The starting design is a nanobody of 119 residues that sits against the ribosomal silencing factor RsfS from a Lentisphaerota bacterium, using mainly CDR3, CDR2 and part of its framework. Nothing here has been assayed: all structures, contacts and effects on binding are model predictions.

Target sequence: MRLWNPRRFAAGNPAGRKGATIKPAVLLKKMRAALADRKAEDMLAFDVRRVSDITDYVLLASAGSTPHLRALTEEMERVLEEQGVRQYRISGEPSTGWVVVDCLDVVAHLMLEDKRKYYALEELWERAPRVR

Starting binder: QVQLAETGGGLVQPGGARTLSCAASESISSLVNMGWYRQAPGKPRELVAEIFENGATNYGDSLKGRFTISRDNAANTVNLQMNNLAPEDTALYYCNASSLTPYYFDFYWGQGTQVTVSS

Backbone model:
Amino acid sequence: MRLWNPRRFAAGNPAGRKGATIKPAVLLKKMRAALADRKAEDMLAFDVRRVSDITDYVLLASAGSTPHLRALTEEMERVLEEQGVRQYRISGEPSTGWVVVDCLDVVAHLMLEDKRKYYALEELWERAPRVR
Amino acid sequence: QVQLAETGGGLVQPGGARTLSCAASESISSLVNMGWYRQAPGKPRELVAEIFENGATNYGDSLKGRFTISRDNAANTVNLQMNNLAPEDTALYYCNASSLTPYYFDFYWGQGTQVTVSS
């Protein structure tokens, strides 16, 4: 049985307040650049708009250690705040070896290398276009 | 939503043993990972042990050889056997579970159970 995900059931949230809106492809580019600057490894991005009703892009990145994963997570928070993205959720934590940064239009998976290899998330998206 | 309930905490003397148990509100056979974490006051939460759906295990570096994680699908629990406990093992112990969908990875935490090792 699949576990309940609060995000799927909160889609009607009254967060219609005005604010700065960045285009999803631009946000993805900024997130990728920031991760690269912090030496994230094995980065892949997928355009899932044709196969997903939930998000536009999936981003995968690997970290070499728990402190590295923590640094990548903090950098993602910093980028989202700089771009005025107020509605995002961070799930997991560096100690678990897997952090999900869900900013609705982009879902980023930041993972330790052993978790990345074990779950092989890129296989879920092998038929989706890669984002150059 | 998965609810996790930890039991088995309490006061134990140095050198003692204790088994922690984590019961899940839904079948653990559908979870990709379950584990135990601990947090001492003023420190970040750290991995103690985890077990994957395929039975593979992983342990925190400082805990080698003293702790054992096991999965009991019939009882729907994940257990942590702790041996040769020392004051540095005093912490709040949390059960964690993870699920994976094609789009999301969800994490669930219990409320924690206190283990106190004192002379």

Numbering runs sequentially along each chain, not by an antibody scheme. In CDR3, binder L100, F105 and F107 gather around target W98, while binder Y103 reaches target S52, I54 and W125, and binder Y104 hydrogen-bonds to target R7. In CDR2, binder F52 lies against target K115, Y118 and Y119, and binder N54 hydrogen-bonds to Y118. Salt bridges join binder R45 to target E93 and binder E50 to target K115. Each mutant is built on the template, the best design so far, and compared with it. All changes are to the binder.

The first mutant changes V to D at position 32, in CDR1, and P to F at position 102, in CDR3. With these, binding is expected to increase. D32 keeps the valine's contact with target Y119 and adds a salt bridge to target R2. Where proline only grazed target W125, F102 settles against target W4, F9 and W125. The pose shifts, and binder Y103 gains a hydrogen bond to target S52. Charge pairing and aromatic packing could each contribute. This becomes the template.

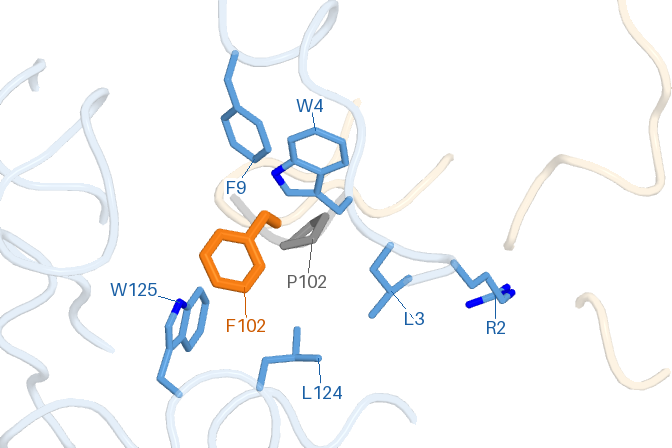
P to F at position 102 near target W4, F9 and W125, with the old side chain gray, the new one orange and target residues blue. The close-ups each come from a single predicted structure, whose polar contacts are dashed; the description keeps to bonds found in a majority of the models.

Following N to I at position 54 and Y to F at position 103, the complex shows impaired predicted binding. I54 stays on target Y118 and adds target L3. F103 still contacts target S52, T55 and W125, and adds target I54, V58 and a backbone hydrogen bond to H109. It has no hydroxyl, however, and the hydrogen bond to S52 disappears, a possible cost despite the broader packing. The template stays.

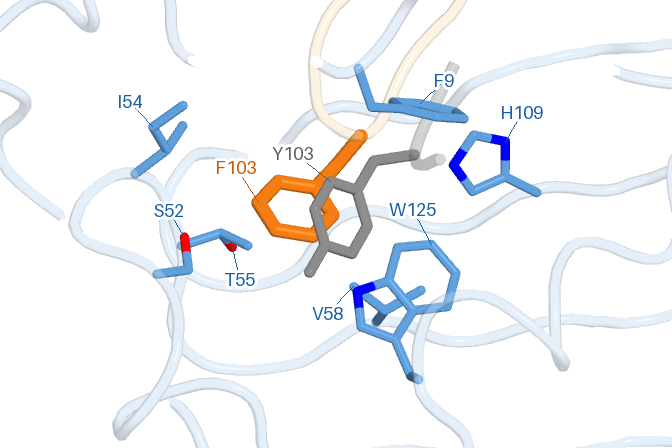
Y to F at position 103, with target S52, I54, T55 and W125.

Changing S to L at position 99 and F to Y at position 102 likely makes the binder neither tighter nor looser. Position 99 has no lasting target contact either way. Y102 leaves the target's aromatic cluster for M1 and L3, while binder Y103 picks up target W4, so one set of contacts may substitute for another. Neither change is kept.

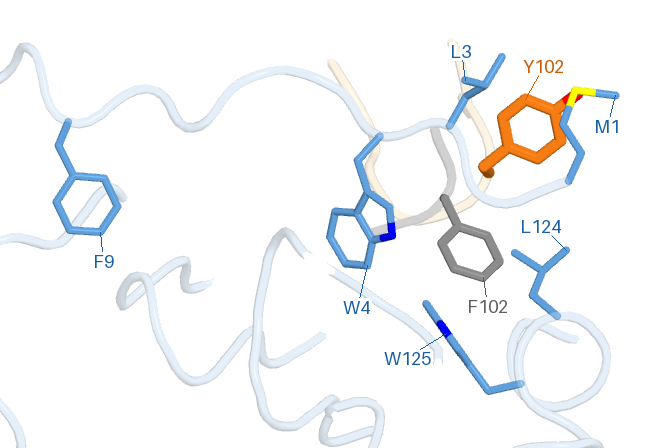
F to Y at position 102, with target M1, L3, W4 and W125.

The binder is next changed from N to F at position 54 and from L to H at position 100. The model predicts impaired binding. In a shifted pose, F54 only brushes target Y118, against which the asparagine rested. H100 trades the leucine's contacts with target W98 and L121 for Y119. A polar imidazole may suit that hydrophobic spot less well, though either change could be responsible. Both are dropped.

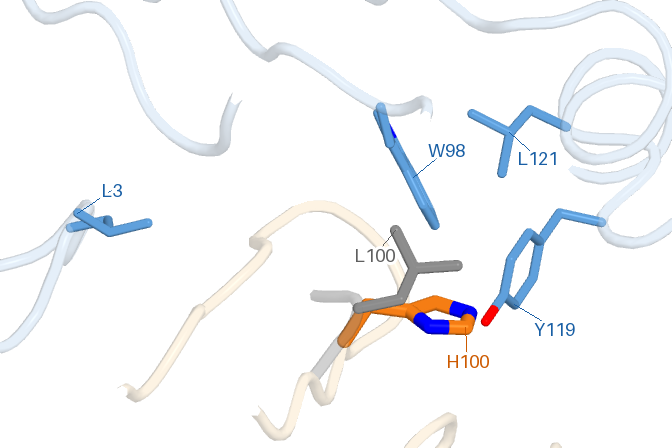
L to H at position 100, with target W98, Y119 and L121.

Under L to F at position 100 and F to L at position 102, the interface is expected to weaken. F100 keeps target W98, exchanges L121 for Y119 and makes a backbone hydrogen bond to R2. L102 moves from the aromatic cluster to target L3 and L124. Binder D32 also loses target Y119, and binder F107 loses target T96. The swap preserves composition, suggesting that the placement of each shape matters. The template stands.

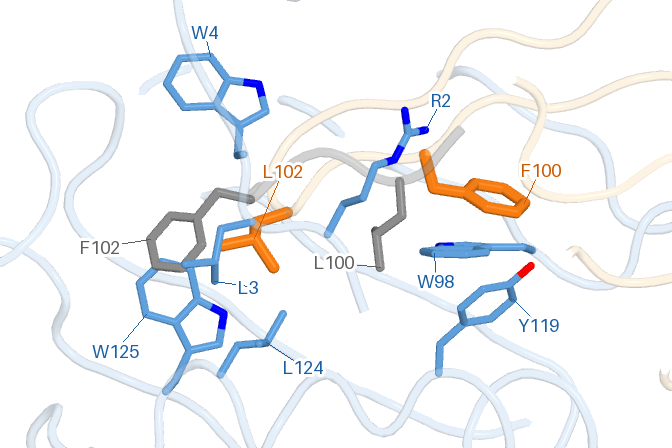
F to L at position 102 and L to F at position 100, with target L3, W98, Y119 and L124.

With Y to A at position 103 and F to S at position 107, binding is expected to fall sharply. The model cannot place this mutant reliably. Y103 lay against target S52, T55 and W125, and F107 against target S91, G92, T96 and W98. Removing both rings plausibly takes too much packing surface from CDR3. The mutant is discarded.

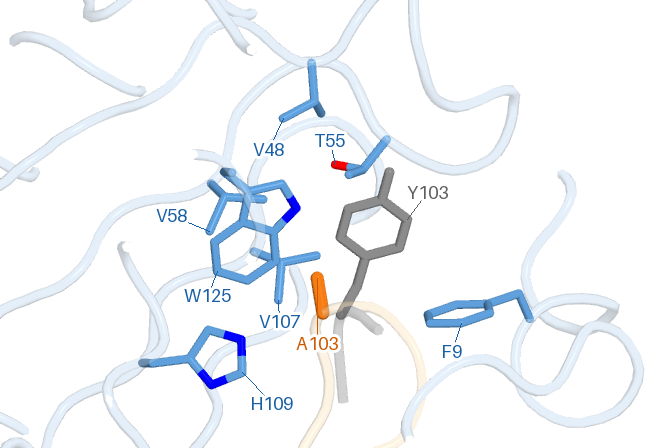
Y to A at position 103, laid onto the template's pose, with target T55, V58 and W125.

After T to R at position 101 and F to L at position 105, predicted binding is about the same. R101 touches target R8, as the threonine did. L105 keeps target W98, gives up Y119, and adds S91, G92 and V100, with a backbone hydrogen bond to S91. As the pose moves, binder F102 gains a backbone hydrogen bond with target F9, but binder Y103 loses target W125 and its bond to S52. Gains and losses may cancel, and the template is retained.

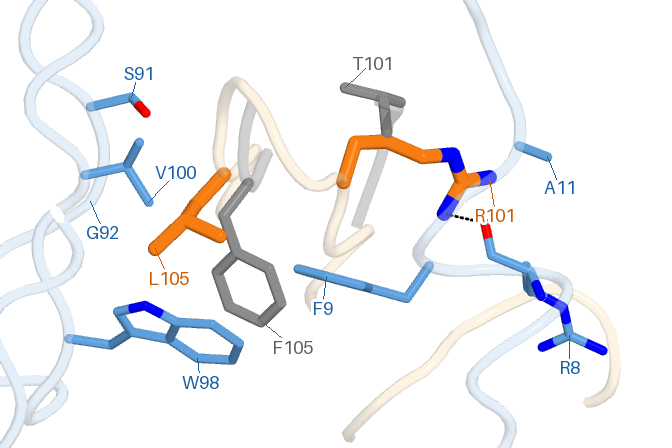
F to L at position 105 and T to R at position 101, with the template laid onto the new pose, near target R8, S91, W98 and V100.

Changing A to I at position 56, in CDR2, and S to L at position 98, in CDR3, likely gives a tighter binder. Position 56 makes no persistent target contact before or after. L98 reaches target W98, which the serine did not, and a leucine against an indole is a plausible source of the gain, though it is not tested alone. Target Y119 gains binder L100 and loses binder D32. Both changes enter the template.

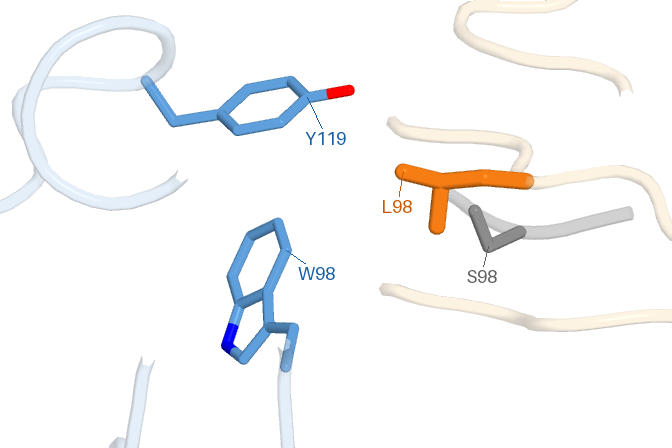
S to L at position 98, with target W98 and Y119.

The next changes are Y to L at position 104 and F to D at position 107. No net effect on binding is predicted. Y104 has no stable contact in this template, whereas L104 meets target V100. D107 gives up the ring's packing on target G92 and T96 and only skims G92. The pose shifts, bringing a salt bridge from binder E53 to target R2 and a hydrogen bond from binder N58 to target D114, which may compensate. The template is unchanged.

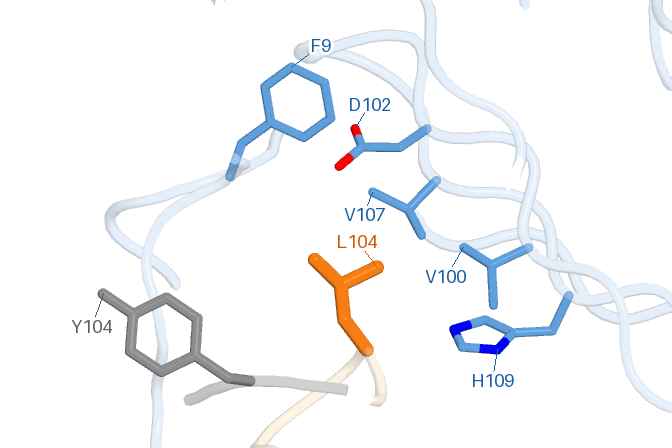
Y to L at position 104, with the template laid onto the new pose, near target V100, V107 and H109.

Under F to W at position 52 and Y to D at position 103, the modelled interface becomes much weaker. No dependable pose emerges. F52 rested on target K115, Y118 and Y119, where a larger indole may not fit. Y103 only grazes target W4 and N5 in this template, so its contacts say little about the aspartate's part in the drop. Neither change is carried forward.

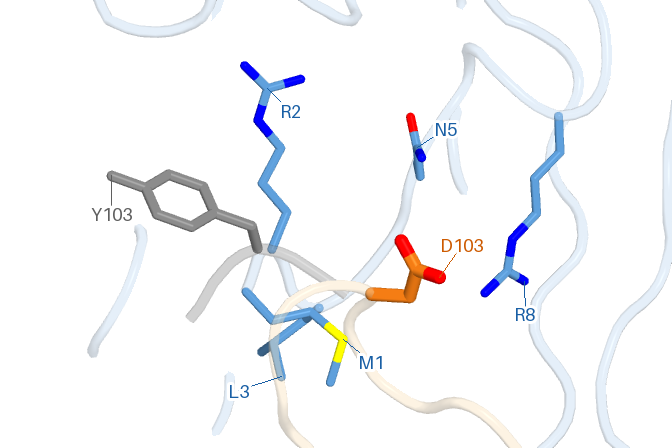
Y to D at position 103, laid onto the template's pose, with target R2, L3 and N5.

Once F to G at position 102 and F to D at position 107 are made, binding is expected to increase. F102 has no regular contact in this template, and G102 lightly touches target R2, L3 and L124. D107 again sheds the packing on target G92 and T96. The gains lie elsewhere: binder Y104 reaches target V100, and binder F105 adds target S91 and G92. Glycine's flexibility may let CDR3 seat these rings better, although neither change is isolated. This is the new template.

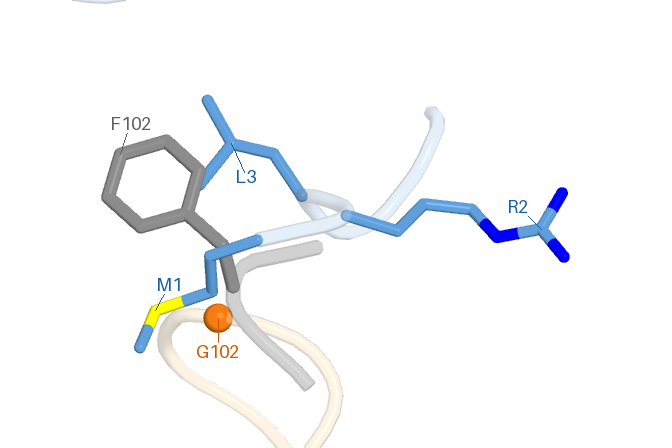
F to G at position 102, with target M1, R2 and L3.

Following F to W at position 52 and Y to S at position 103, predicted binding is severely impaired, and the pose is uncertain. In the current template, Y103 nestles against target I54, L124 and W125, with a backbone hydrogen bond to H109. Serine is probably too small to cover that surface, and W52 may again disturb the fit at target Y118 and Y119. The template stays.

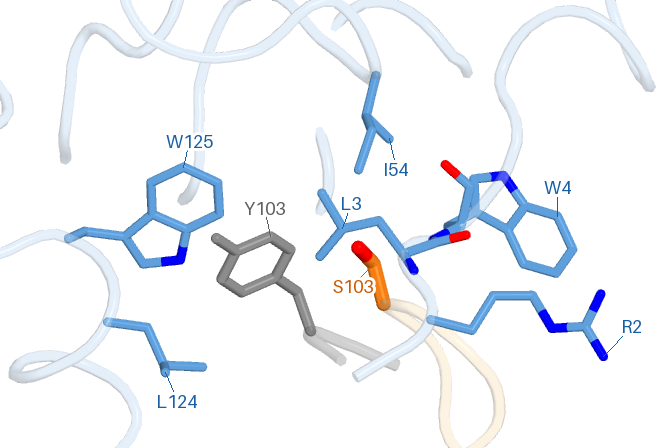
Y to S at position 103, laid onto the template's pose, with target I54, L124 and W125.

Changing Y to L at position 104 and F to L at position 105 likely makes a looser binder. Y104 now lies against target W4, S91 and V100 and hydrogen-bonds to S91, while L104 holds none of these. L105 keeps target W98 and V100 but loses S91 and G92. Binder D32 and N54 gain backbone hydrogen bonds to target Y119 and Y118, respectively, apparently too little to compensate. Each leucine appeared earlier in a level mutant, so the cost may depend on combining them or on the loop's present seating. Both are rejected.

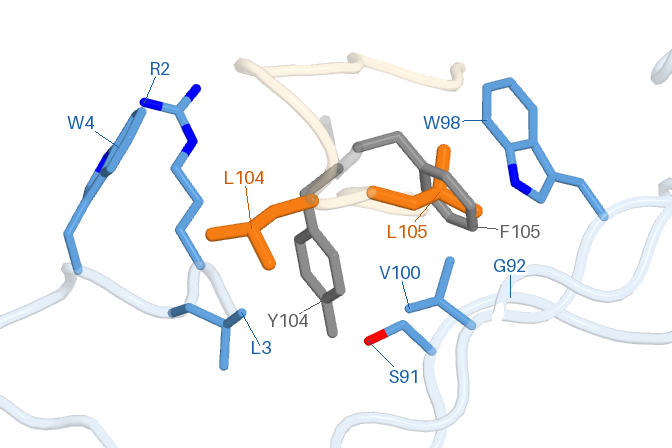
Y to L at position 104 and F to L at position 105, with target W4, S91, W98 and V100.

The binder is changed from T to Y at position 101 and from Y to V at position 103. Weaker binding is the predicted result. Y101 meets target R8, where the threonine skimmed R2, L3 and W4. V103 keeps target W125 and the backbone bond to H109 and adds V107, but loses I54 and L124, perhaps for lack of reach. Binder Y37 also leaves target S95. The template is kept.

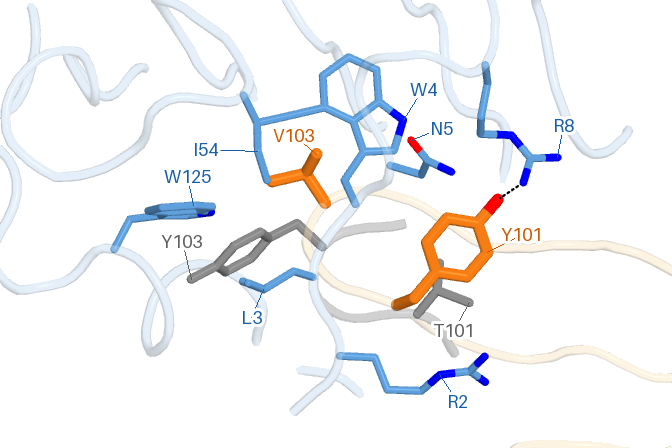
Y to V at position 103 and T to Y at position 101, with target R8, I54 and W125.

Under F to M at position 52 and L to Y at position 98, the interface is predicted to weaken greatly. The model finds no trustworthy placement. Methionine lacks the flat ring that lay against target K115, Y118 and Y119. L98 touches target W98 and Y119 only lightly here, and a tyrosine might crowd them. Either could explain the loss, and neither is kept.

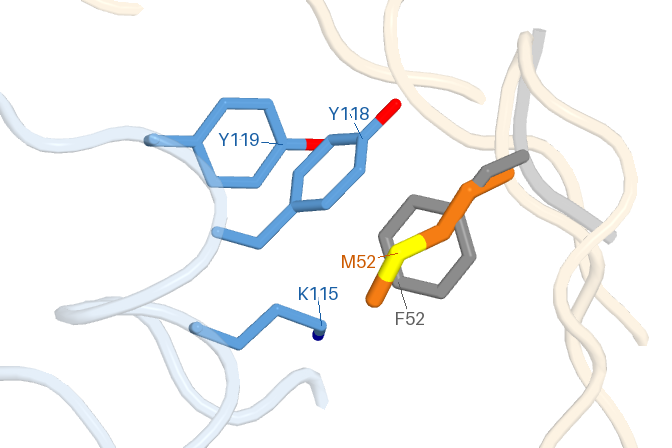
F to M at position 52, with target K115, Y118 and Y119.

With F to R at position 52 and Y to G at position 103, binding is expected to decrease steeply. R52 loses target K115 but stays on Y118 and Y119 and hydrogen-bonds to the backbone of Y118. G103 abandons target I54, L124 and W125 and merely grazes V107. In the shifted pose, binder N33 hydrogen-bonds to both target tyrosines, while binder Y37, N54 and Y104 lose packing. The added polar contacts seem a poor substitute for the rings. The template stands.

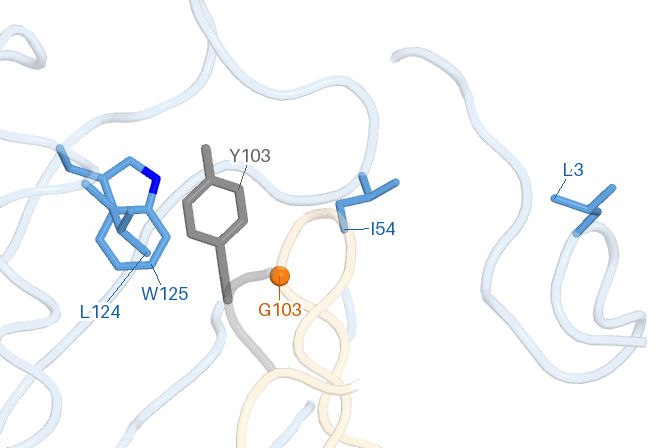
Y to G at position 103, with target I54, L124 and W125.

After L to I at position 100 and Y to K at position 103, the complex shows much poorer predicted binding. I100 preserves contact with target W98 and Y119 and adds W4. K103 leaves the tyrosine's hydrophobic site and only brushes target R8, F9 and G12, while binder Y104 loses target V100. The charged lysine looks the likelier cause, though it is not tested alone. The mutant is set aside.

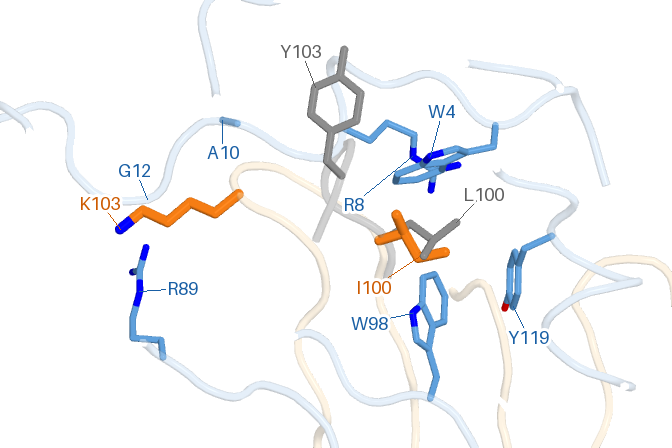
Y to K at position 103 and L to I at position 100, with the template laid onto the new pose, near target W4, R8, W98 and Y119.

Changing N to W at position 54 and T to D at position 101 likely makes a far looser binder, with no reliable pose. N54 rested on target Y118, where tryptophan may be too bulky, and T101 hardly touched target R2, L3 and W4. These modest contacts do not explain so large a drop. The template stays.

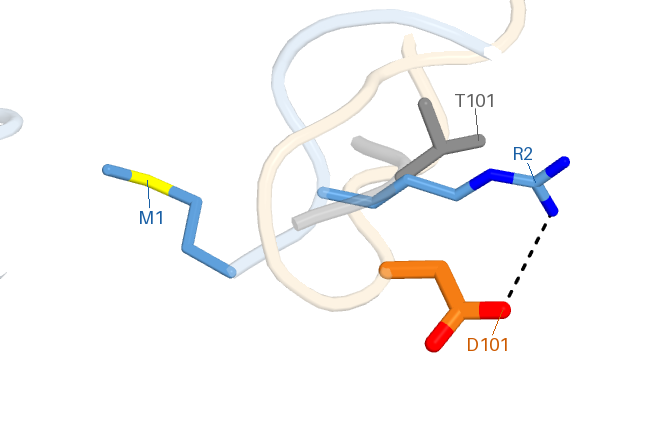
T to D at position 101, with target M1 and R2.

The best design is therefore the current template, carrying V to D at position 32, A to I at position 56, S to L at position 98, F to G at position 102 and F to D at position 107. It is predicted to bind far better than the start, with moderate confidence in the modelled interface.

Final binder: QVQLAETGGGLVQPGGARTLSCAASESISSLDNMGWYRQAPGKPRELVAEIFENGITNYGDSLKGRFTISRDNAANTVNLQMNNLAPEDTALYYCNALSLTGYYFDDYWGQGTQVTVSS

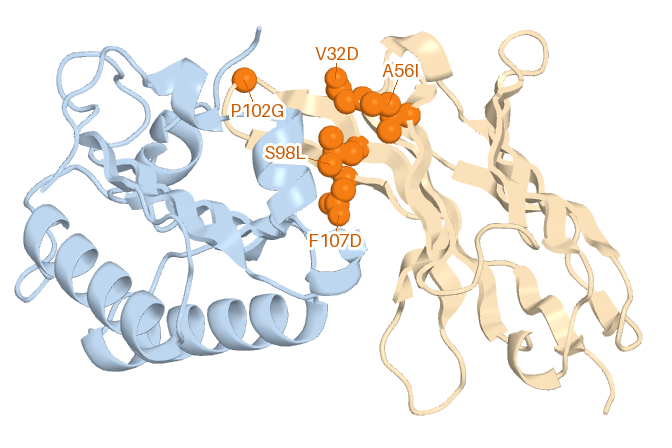
The whole final complex, with the target pale blue, the binder pale orange and side chains that differ from the start as orange spheres.

For this target, the predictions favor aromatic side chains on several neighboring patches, with the caveat that every change was tested in a pair. Binder F52 suits target K115, Y118 and Y119, and binder Y103 suits target I54, L124 and W125. Every mutant replacing either has weaker predicted binding, usually by a wide margin. Binder Y104 and F105 cover the target's strand surface around S91 and V100, with F105 and the aliphatic L100 meeting target W98.

At the edges, the predictions favor keeping the salt bridges from binder R45 to target E93 and from binder E50 to target K115, although E50 also lies near the like-charged target D114, to which binder N58 hydrogen-bonds. Binder Y37 and W109 add framework packing on target T96, and the compact N54 rests on target Y118. The five retained changes are not themselves among the main final contacts, so they may work by positioning others, and positions 102 and 107 need no ring in this setting. The predictions argue against small or charged residues at binder position 103, replacing the phenyl ring at 52, bulky hydrophobic residues at 54, and removing the rings at 104 and 105 together.